A nanobody against a phosphoglycerate mutase family protein

The starting design is a 114-residue nanobody that sits against a largely hydrophobic surface of a phosphoglycerate mutase family protein from Sporocytophaga myxococcoides. All structures and binding outcomes here are computed predictions, not measurements.

Target sequence: MYIVRHGETDYNACHILQGSGVDLGLNEKGLLQSQNFYEFYKSIPFTKIYTSILKRSIQSVDLFIKWGISHEAYIELNEISYGIYDGVKSSIEPEGLYKKLTQKWNEGNMDAKLPDGESPIDVRDRIRPFLQHLIHDVTDEYILICIHGRVMRILLATLIELDLIDMNLFNHSNMGLYVVKYRSPFFCFEKFNDLTHLQVHPFDS

Starting design: QVQLVETGGGLVQPGGSLRLSCTASGFDFSLFLMTWYRQAPGKQRELVAVINNDGSSSNYTDSVRGRFTISRDNTKNMVYLQMNSLKPEDTAVYYCNVPGSKSWGQGTQVTVSS

A model of the two together, with the target as the first chain:
Amino acid sequence: MYIVRHGETDYNACHILQGSGVDLGLNEKGLLQSQNFYEFYKSIPFTKIYTSILKRSIQSVDLFIKWGISHEAYIELNEISYGIYDGVKSSIEPEGLYKKLTQKWNEGNMDAKLPDGESPIDVRDRIRPFLQHLIHDVTDEYILICIHGRVMRILLATLIELDLIDMNLFNHSNMGLYVVKYRSPFFCFEKFNDLTHLQVHPFDS
Amino acid sequence: QVQLVETGGGLVQPGGSLRLSCTASGFDFSLFLMTWYRQAPGKQRELVAVINNDGSSSNYTDSVRGRFTISRDNTKNMVYLQMNSLKPEDTAVYYCNVPGSKSWGQGTQVTVSS
């Protein structure tokens, strides 16, 4: 499984909370990141693509989709919802609210969420059917999954049966790549937030 | 059966260094991620560091970043934790593991005493 976080958006560049309530597309840097990813991995014989339904997810792998690779978009793969704070600048969101939320998660309170938002447990519970489908029903050898930062952490922790408190083990970057295979009795990681494909075309600001 | 044996703990002064070792058996070591955890008295186990299968990528919890270095030797089935600039808050029992395993070693005690 090739699992990648979507390319950069203007909200990433401006540190704005970008959960499931935001459907912003890639900025110019994000489009370049997605092109660099395609050029580096276009020789991998992908036969299936999974994305969220959010624009930034689909756009990040659009070059693969345009080559006719089967694509399925899942709402279950959407980013965590920050509820009424989706689209709020981090400098405008009270400095305490997001920090207090992430501190509660780091302390093991995985039910904590912003008003009308989701907790890590809520996200885990909605991605489990997708993961069961992937493990038991999908026979494709090379699959590409494009998702979001928080949901990637939760998905990877859930896949390898870590407690959600340890989800921050999995760093994420725009177009950062995890490559995961099952090798009995455990999952192995061939790539771990790999950015090599972005370094092939070093464009200064 | 997965077996994990941690060694190299001890008593050290603040600012000192220790190198922990973990011998792993019962699985194909070179295929998998390896982790170090620590558990201080009365606290929950906390992830410290992770290294991928070939040692090319690693990550750390913020409290140890820049001070601790995880490494591995796939020819010896060993994972290491080099701990530099030790602080009293690093005092804990240290454990290695492989993600997905429910088996734990006995751990190795690290005590940083001022």
């Amino acid at each position: 499984m090739y699992i990648v976080r979507h390319g950069e958006t203007d909200y990433n560049a401006c540190h704005i909370l970008q959960g499931s309530g935001v459907d912003l597309g890639l900025n110019e840097k994000g489009l370049l990141q997605s092109q660099n990813f395609y050029e580096f991995y276009k020789s991998i014989p992908f036969t299936k693509i999974y994305t969220s339904i959010l624009k930034r997810s689909i756009q990040s792998v659009d070059l693969f989709i345009k080559w006719g690779i089967s694509h399925e978009a899942y709402i279950e793969l959407n980013e965590i919802s920050y509820g009424i704070y989706d689209g709020v600048k981090s400098s405008i969101e009270p400095e305490g609210l997001y920090k207090k939320l992430t501190q509660k998660w780091n302390e093991g309170n995985m039910d904590a969420k912003l008003p009308d938002g989701e907790s890590p447990i809520d996200v885990r519970d909605r991605i489990r059917p997708f993961l069961q489908h992937l493990i038991h029903d999908v026979t494709d050898e090379y699959i590409l999954i494009c998702i979001h930062g928080r949901v990637m952490r939760i998905l990877l922790a859930t896949l390898i049966e870590l407690d959600l408190i340890d989800m921050n083990l999995f760093n994420h970057s725009n177009m950062g790549l995890y490559v995961v295979k099952y090798r009995s009795p455990f999952f192995c990681f061939e790539k771990f937030n790999d950015l090599t494909h972005l370094q092939v075309h070093p464009f200064d600001s | 059966q997965v077996q994990l044996v941690e060694t190299g703990g001890g008593l050290v002064q603040p600012g000192g260094s220790l190198r922990l070792s973990c011998t792993a058996s019962g699985f194909d070591f070179s295929l998998f991620l390896m982790t170090w955890y620590r558990q201080a008295p009365g606290k929950q186990r906390e992830l410290v560091a992770v290294i991928n299968n070939d040692g090319s990528s690693s990550n750390y919890t913020d409290s140890v970043r820049g001070r601790f270095t995880i490494s591995r030797d796939n020819t010896k089935n060993m994972v290491y934790l080099q701990m530099n600039s030790l602080k009293p808050e690093d005092t804990a029992v240290y454990y290695c593991n492989v993600p997905g395993s429910k088996s734990w070693g006995q751990g190795t005690q690290v005590t940083v005493s001022s």

Numbering runs sequentially along each chain and follows no antibody convention. The binder's Val2, Phe27, Phe32, Val98 and Ser101 gather around target Phe186, with Phe32 also reaching target Arg183, Phe187 and Cys188. Beside it in CDR1, Leu33 lies against target Phe189 and Phe192. The binder's Leu47 and Val50 cover target Leu169, and Pro99 in CDR3 rests on target Ile160. Framework Tyr37 hydrogen-bonds to target Asp166, and Asn59 in CDR2 to target Asn171 and the Leu169 backbone. Each design mutates the parent sequence, meaning the best binder so far.

Design 1. Applied together, Asn59 to Thr and Ser101 to Ile are predicted to be detrimental to binding. The shorter threonine may not reach the hydrogen-bond partners of Asn59, and isoleucine adds branched bulk beside target Phe186. The variant has no reliable placement on the target, so neither explanation can be checked.

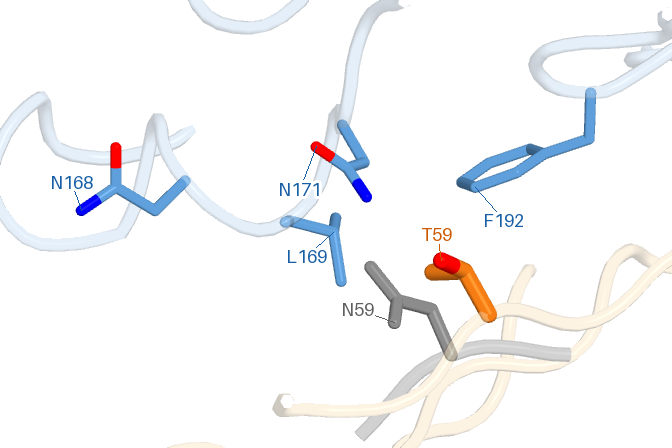
Binder Asn59 to Thr near target Leu169 and Asn171, with the old side chain gray, the new one orange and target residues blue. The close-ups each come from a single predicted structure, whose polar contacts are dashed; the discussion ignores those that don't recur across predictions.

Design 2. This variant carries Leu33 to Phe and Asn59 to Gln, and its modelled binding is weaker than that of the parent sequence. One mutation enlarges the side chain facing target Phe189 and Phe192, while the other lengthens a hydrogen-bonding amide by one carbon. The binding mode becomes uncertain, and the loss cannot be assigned to either.

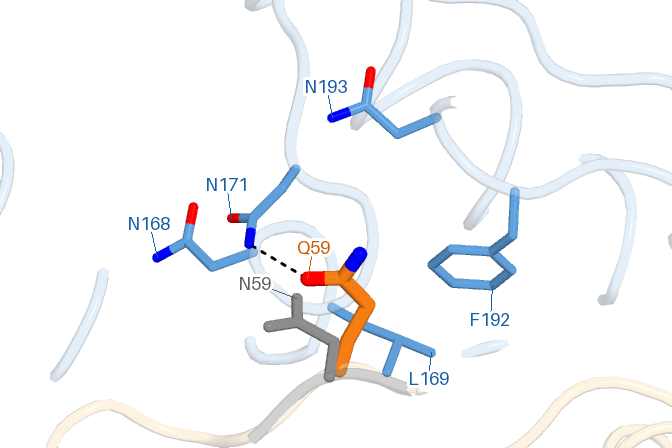
Binder Asn59 to Gln near target Leu169, Asn171 and Phe192.

Design 3. Leu33 to Tyr alone is, by prediction, likely detrimental relative to the parent sequence. No convincing complex emerges. A ring would seem a reasonable partner for target Phe189 and Phe192, but tyrosine also brings a hydroxyl, which may be costly to bury where leucine offers only hydrocarbon.

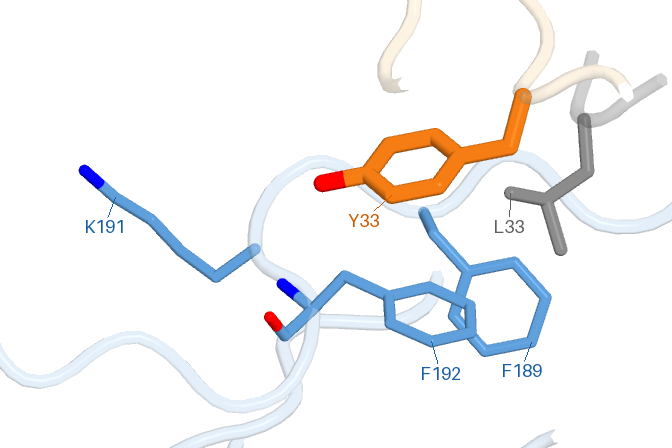
Binder Leu33 to Tyr beside target Phe189, Lys191 and Phe192.

Design 4. For this binder, Asn53 to Asp with Ser101 to Phe is expected to hinder binding. Asn53 only grazes target Phe189, and aspartate would put a charge near that ring, while phenylalanine needs far more room than serine beside target Phe186. Either could matter, but the geometry is too uncertain to tell.

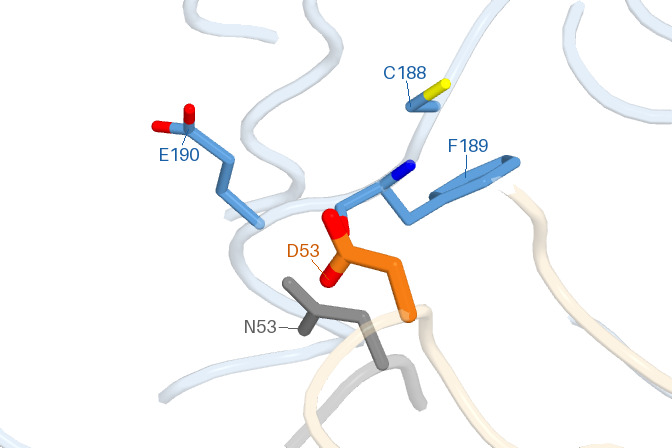
Binder Asn53 to Asp near target Cys188, Phe189 and Glu190.

Design 5. Were the binder to take on Phe32 to Trp, the predicted result would be a loss of binding. Phe32 already fits against target Arg183 and Phe186 through Cys188, whereas the tryptophan variant cannot be placed with confidence. The larger indole plausibly overfills the space. The starting design remains the parent sequence.

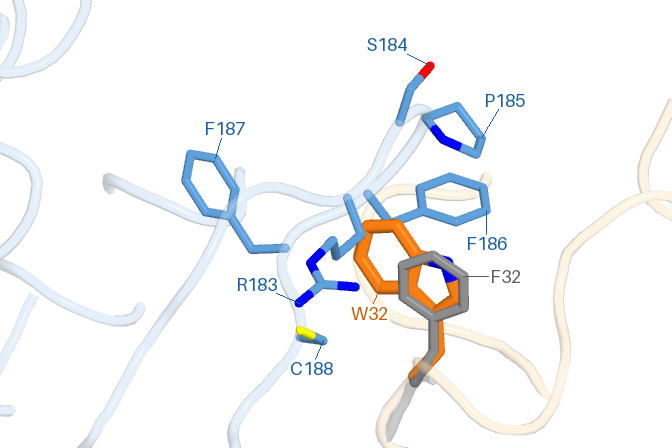
Binder Phe32 to Trp, laid onto the earlier design's pose, with target Arg183, Phe186, Phe187 and Cys188.

Design 6. Applied to this binder, Pro99 to Val is predicted to be neutral. Valine leans on target Ile160 just as proline does, suggesting that one compact hydrophobic side chain can stand in for the other. The mutation is not kept.

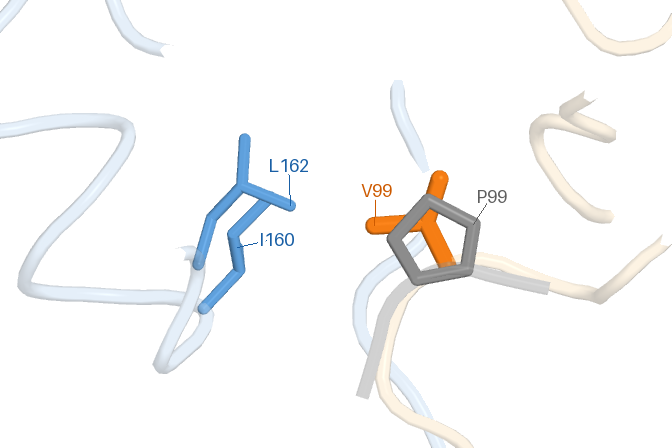
Binder Pro99 to Val beside target Ile160 and Leu162.

Design 7. Here the mutations are Phe32 to Ala and Ser57 to Ile, and computed binding is stronger than that of the parent sequence. Ala32 retains only the contact with target Phe186, but where Ser57 scarcely reaches target Phe192, Ile57 packs against both it and Lys191. The nanobody shifts, parting Val2 from target Phe186, Leu33 from target Phe192 and Asn59 from target Asn171. The smaller residue may let the binder resettle while isoleucine buries more nonpolar surface, though their contributions cannot be separated. Both are carried forward.

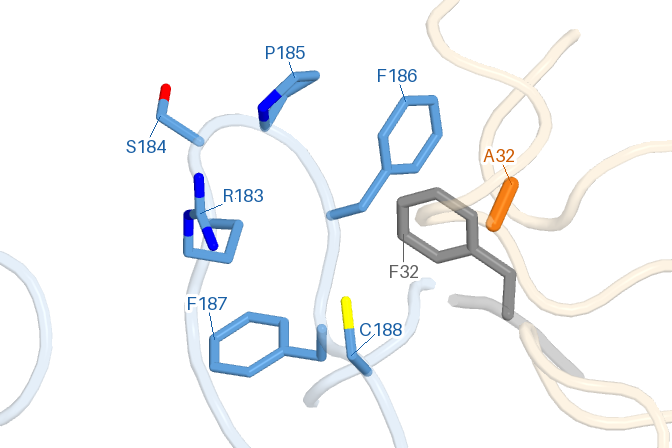
Binder Phe32 to Ala with target Arg183, Phe186, Phe187 and Cys188.

Design 8. Leu31 to Arg with Val50 to Ala is likely neutral for modelled binding. Leu31 lies against target Arg183, Phe186 and Cys188, and arginine trades that packing for a hydrogen bond to the backbone of target Ser184. Alanine, like valine, reaches target Leu169. The exchanges may roughly cancel, and the parent sequence stands.

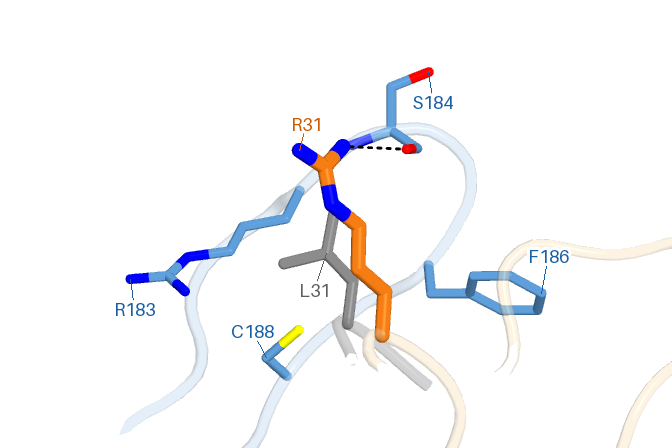
Binder Leu31 to Arg near target Arg183, Ser184 and Phe186.

Design 9. For this binder, Val50 to Trp helps predicted binding. Valine touches only target Leu169, whereas the indole spans Leu169 and Phe192. Bridging these hydrophobic side chains apparently outweighs losing the hydrogen bond from binder Asn59 to the target Leu169 backbone. Trp50 joins the parent sequence.

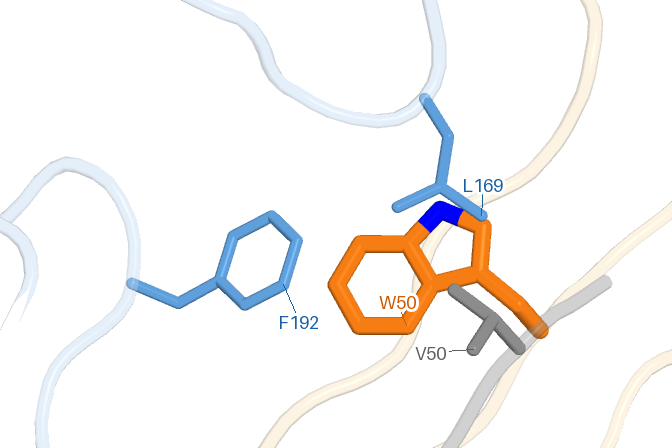
Binder Val50 to Trp with target Leu169 and Phe192.

Design 10. Were the binder to take on Asn52 to Ile and Pro99 to Leu, binding would be expected to weaken. Asn52 brushes target Phe189, and isoleucine adds only a glancing contact with Phe192. Leu99 keeps proline's partners, target Ile160 and Leu162, and extends to Leu169. However, binder Leu31 leaves target Phe186, and Gly100 loses its backbone hydrogen bond with target Glu161, so the extra reach may disturb the neighboring fit. Neither mutation is kept.

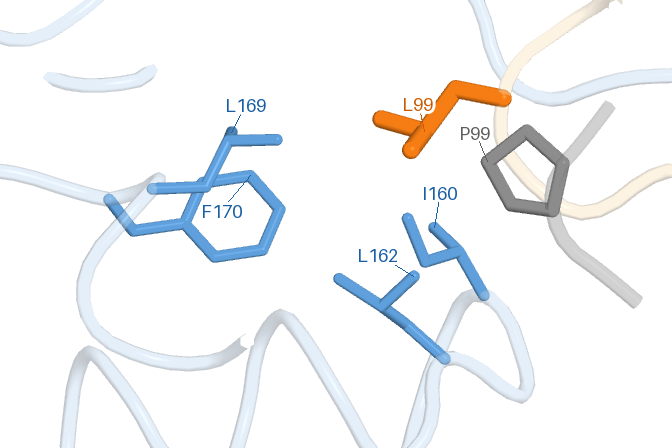
Binder Pro99 to Leu among target Ile160, Leu162, Leu169 and Phe170.

Design 11. Applied together, Ala32 to Phe and Pro99 to Leu are predicted to be neutral. The restored Phe32 regains target Arg183, Phe187 and Cys188, and Leu99 adds target Leu169 and Phe170. As the binder moves, Val2 and Ser101 meet target Phe186, Leu33 swaps target Phe189 for Phe192, and Leu31 and Leu47 lose target Phe186 and Asp166 respectively. This looks like a different fit of similar quality, and the parent sequence is unchanged.

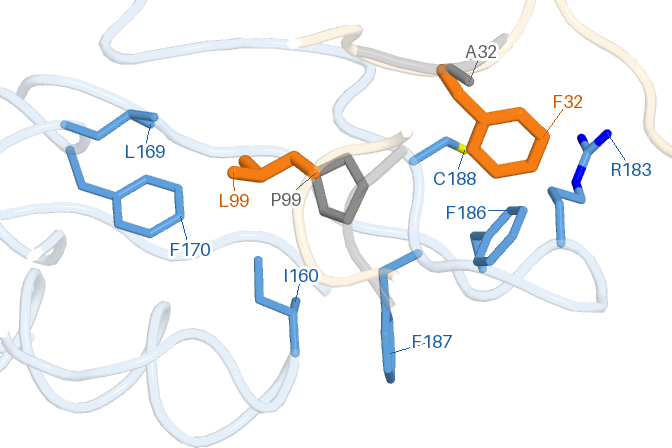
Binder Pro99 to Leu and Ala32 to Phe, with the old binder laid onto the new pose, near target Ile160, Leu169, Arg183 and Phe186.

Design 12. This variant has Pro99 to Leu alone, and its computed binding is far weaker than that of the parent sequence. Proline's seat on target Ile160 and Leu162 gives way to no dependable binding mode. Leucine may be too long, or leave the loop too flexible, and the partner mutations in designs 10 and 11 appear to cushion that cost. Proline stays.

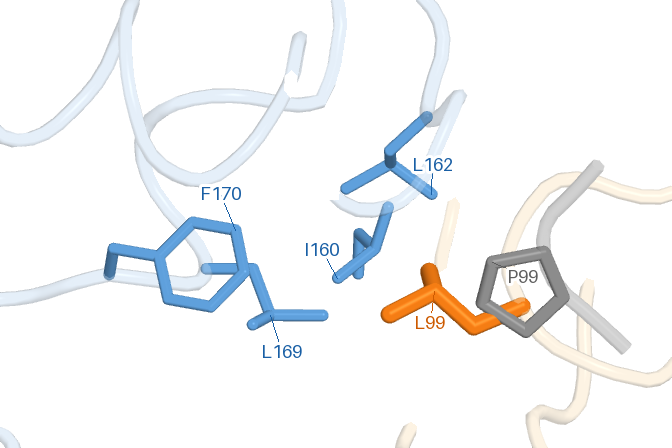
Binder Pro99 to Leu, laid onto the earlier design's pose, with target Ile160, Leu162, Leu169 and Phe170.

Design 13. The combination of Leu31 to Val, Trp50 to Phe and Pro99 to Tyr is likely very detrimental to predicted binding. It shrinks the side chain on target Arg183 and Phe186, trims the bridge between target Leu169 and Phe192, and puts a large ring by target Ile160 and Leu162. Crowding at binder position 99 would agree with design 12, but without a trustworthy structure that is conjecture. All three are dropped.

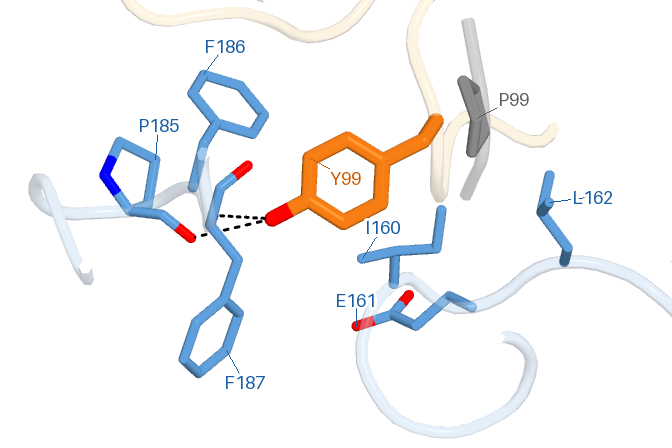
Binder Pro99 to Tyr near target Ile160, Glu161, Leu162 and Phe186.

Design 14. For this binder, Leu31 to Phe, Pro99 to Val and Gly100 to Arg together hinder modelled binding. Locally they look attractive: Phe31 adds target Tyr182, Phe187 and Cys188, and Val99 keeps proline's partners. Arg100 replaces glycine's backbone hydrogen bond to target Glu161 with a salt bridge and also bonds to the target Pro185 backbone. Elsewhere, binder Asn59 regains the target Leu169 backbone, but Tyr37 loses target Asp166 entirely, and Trp50 exchanges target Leu169 for Phe189. Those distant losses may outweigh the gains, and the parent sequence is retained.

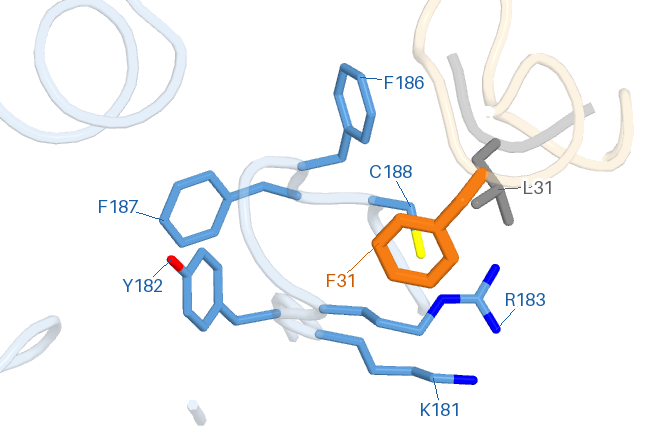
Binder Leu31 to Phe with target Tyr182, Arg183, Phe186 and Cys188.

Design 15. Were the binder to take on Leu33 to Phe and Asn52 to Ile, the predicted result would be improved binding. Leu33 touches only target Phe189, while Phe33 also reaches Ile160 and Leu169. Ile52 turns a marginal contact into packing against target Phe189 and Phe192, and neighboring Asn53 gains a hydrogen bond to the Phe189 backbone. Each mutation appears earlier in a losing pair, so their value may depend on each other or on the surrounding residues. Both are carried forward.

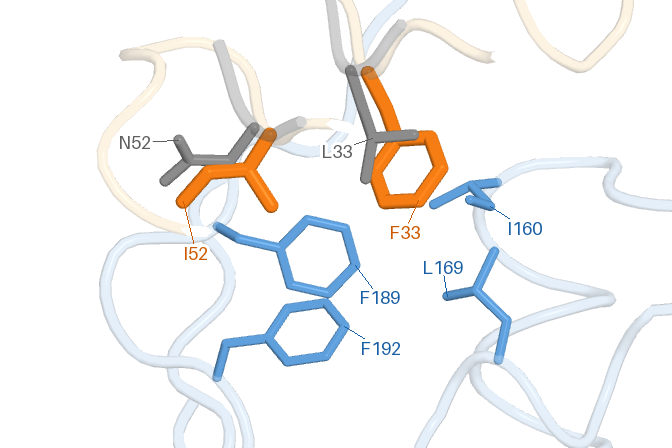
Binder Leu33 to Phe and Asn52 to Ile with target Ile160, Leu169, Phe189 and Phe192.

Design 16. This variant combines Asn59 to Asp, Val98 to Tyr and Gly100 to Pro, and its predicted binding is stronger than that of the parent sequence. Tyr98 lies against target Phe186, which valine hardly reaches. Pro100, lacking an amide hydrogen, packs against target Glu161 in place of glycine's backbone hydrogen bond and may stiffen CDR3. Asn59 only skims target Asn171, and Asp59 has no lasting contact. Binder Asp28 replaces Phe27 on target Phe186, and Pro99 lets go of target Ile160. No single mutation can be credited, and all three are kept.

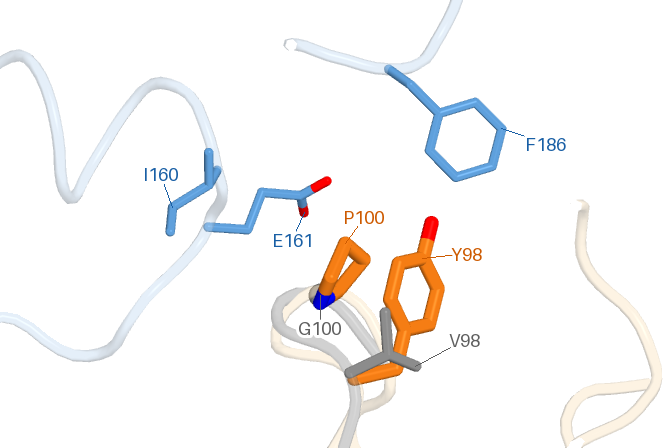
Binder Gly100 to Pro and Val98 to Tyr with target Ile160, Glu161 and Phe186.

Design 16 is the best overall, with a confidently modelled interface and far better predicted binding than the start. It carries Phe32 to Ala, Leu33 to Phe, Val50 to Trp, Asn52 to Ile, Ser57 to Ile, Asn59 to Asp, Val98 to Tyr and Gly100 to Pro.

Final design: QVQLVETGGGLVQPGGSLRLSCTASGFDFSLAFMTWYRQAPGKQRELVAWIINDGSISDYTDSVRGRFTISRDNTKNMVYLQMNSLKPEDTAVYYCNYPPSKSWGQGTQVTVSS

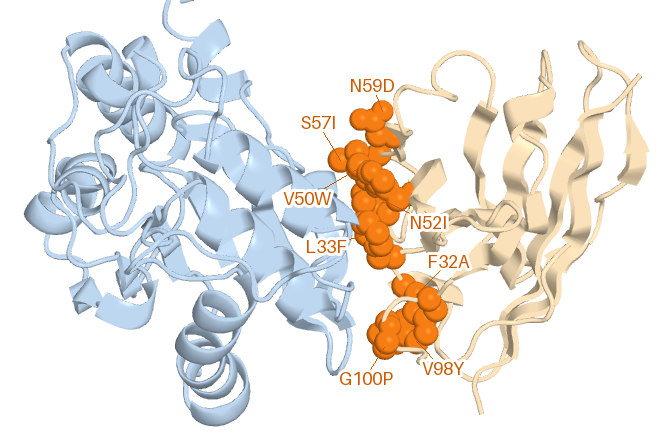
The whole final complex, with the target pale blue, the binder pale orange and side chains that differ from the start as orange spheres.

The predictions favor broad hydrophobic cover of target Leu169, Phe189 and Phe192, supplied by aromatics at binder positions 33 and 50 and isoleucines at 52 and 57. Of these, only Trp50 shows its benefit in isolation. Around target Phe186 they favor the binder's Leu31, a small residue at 32 and a ring at 98, and beside target Glu161 and Leu162, compact prolines at 99 and 100. Hydrogen bonds from binder Tyr37 to target Asp166 and from binder Asn53 to the target Phe189 backbone accompany this packing, whereas those of Asn59 appear dispensable.

The predictions disfavor tryptophan at binder position 32 and tyrosine at 33, at least in the starting design, and leucine at 99 unless another change compensates. Bulk at 101 is also suspect, though never tested alone. Extra local contacts do not ensure better predicted binding, so each mutation is best judged by what happens across the whole interface.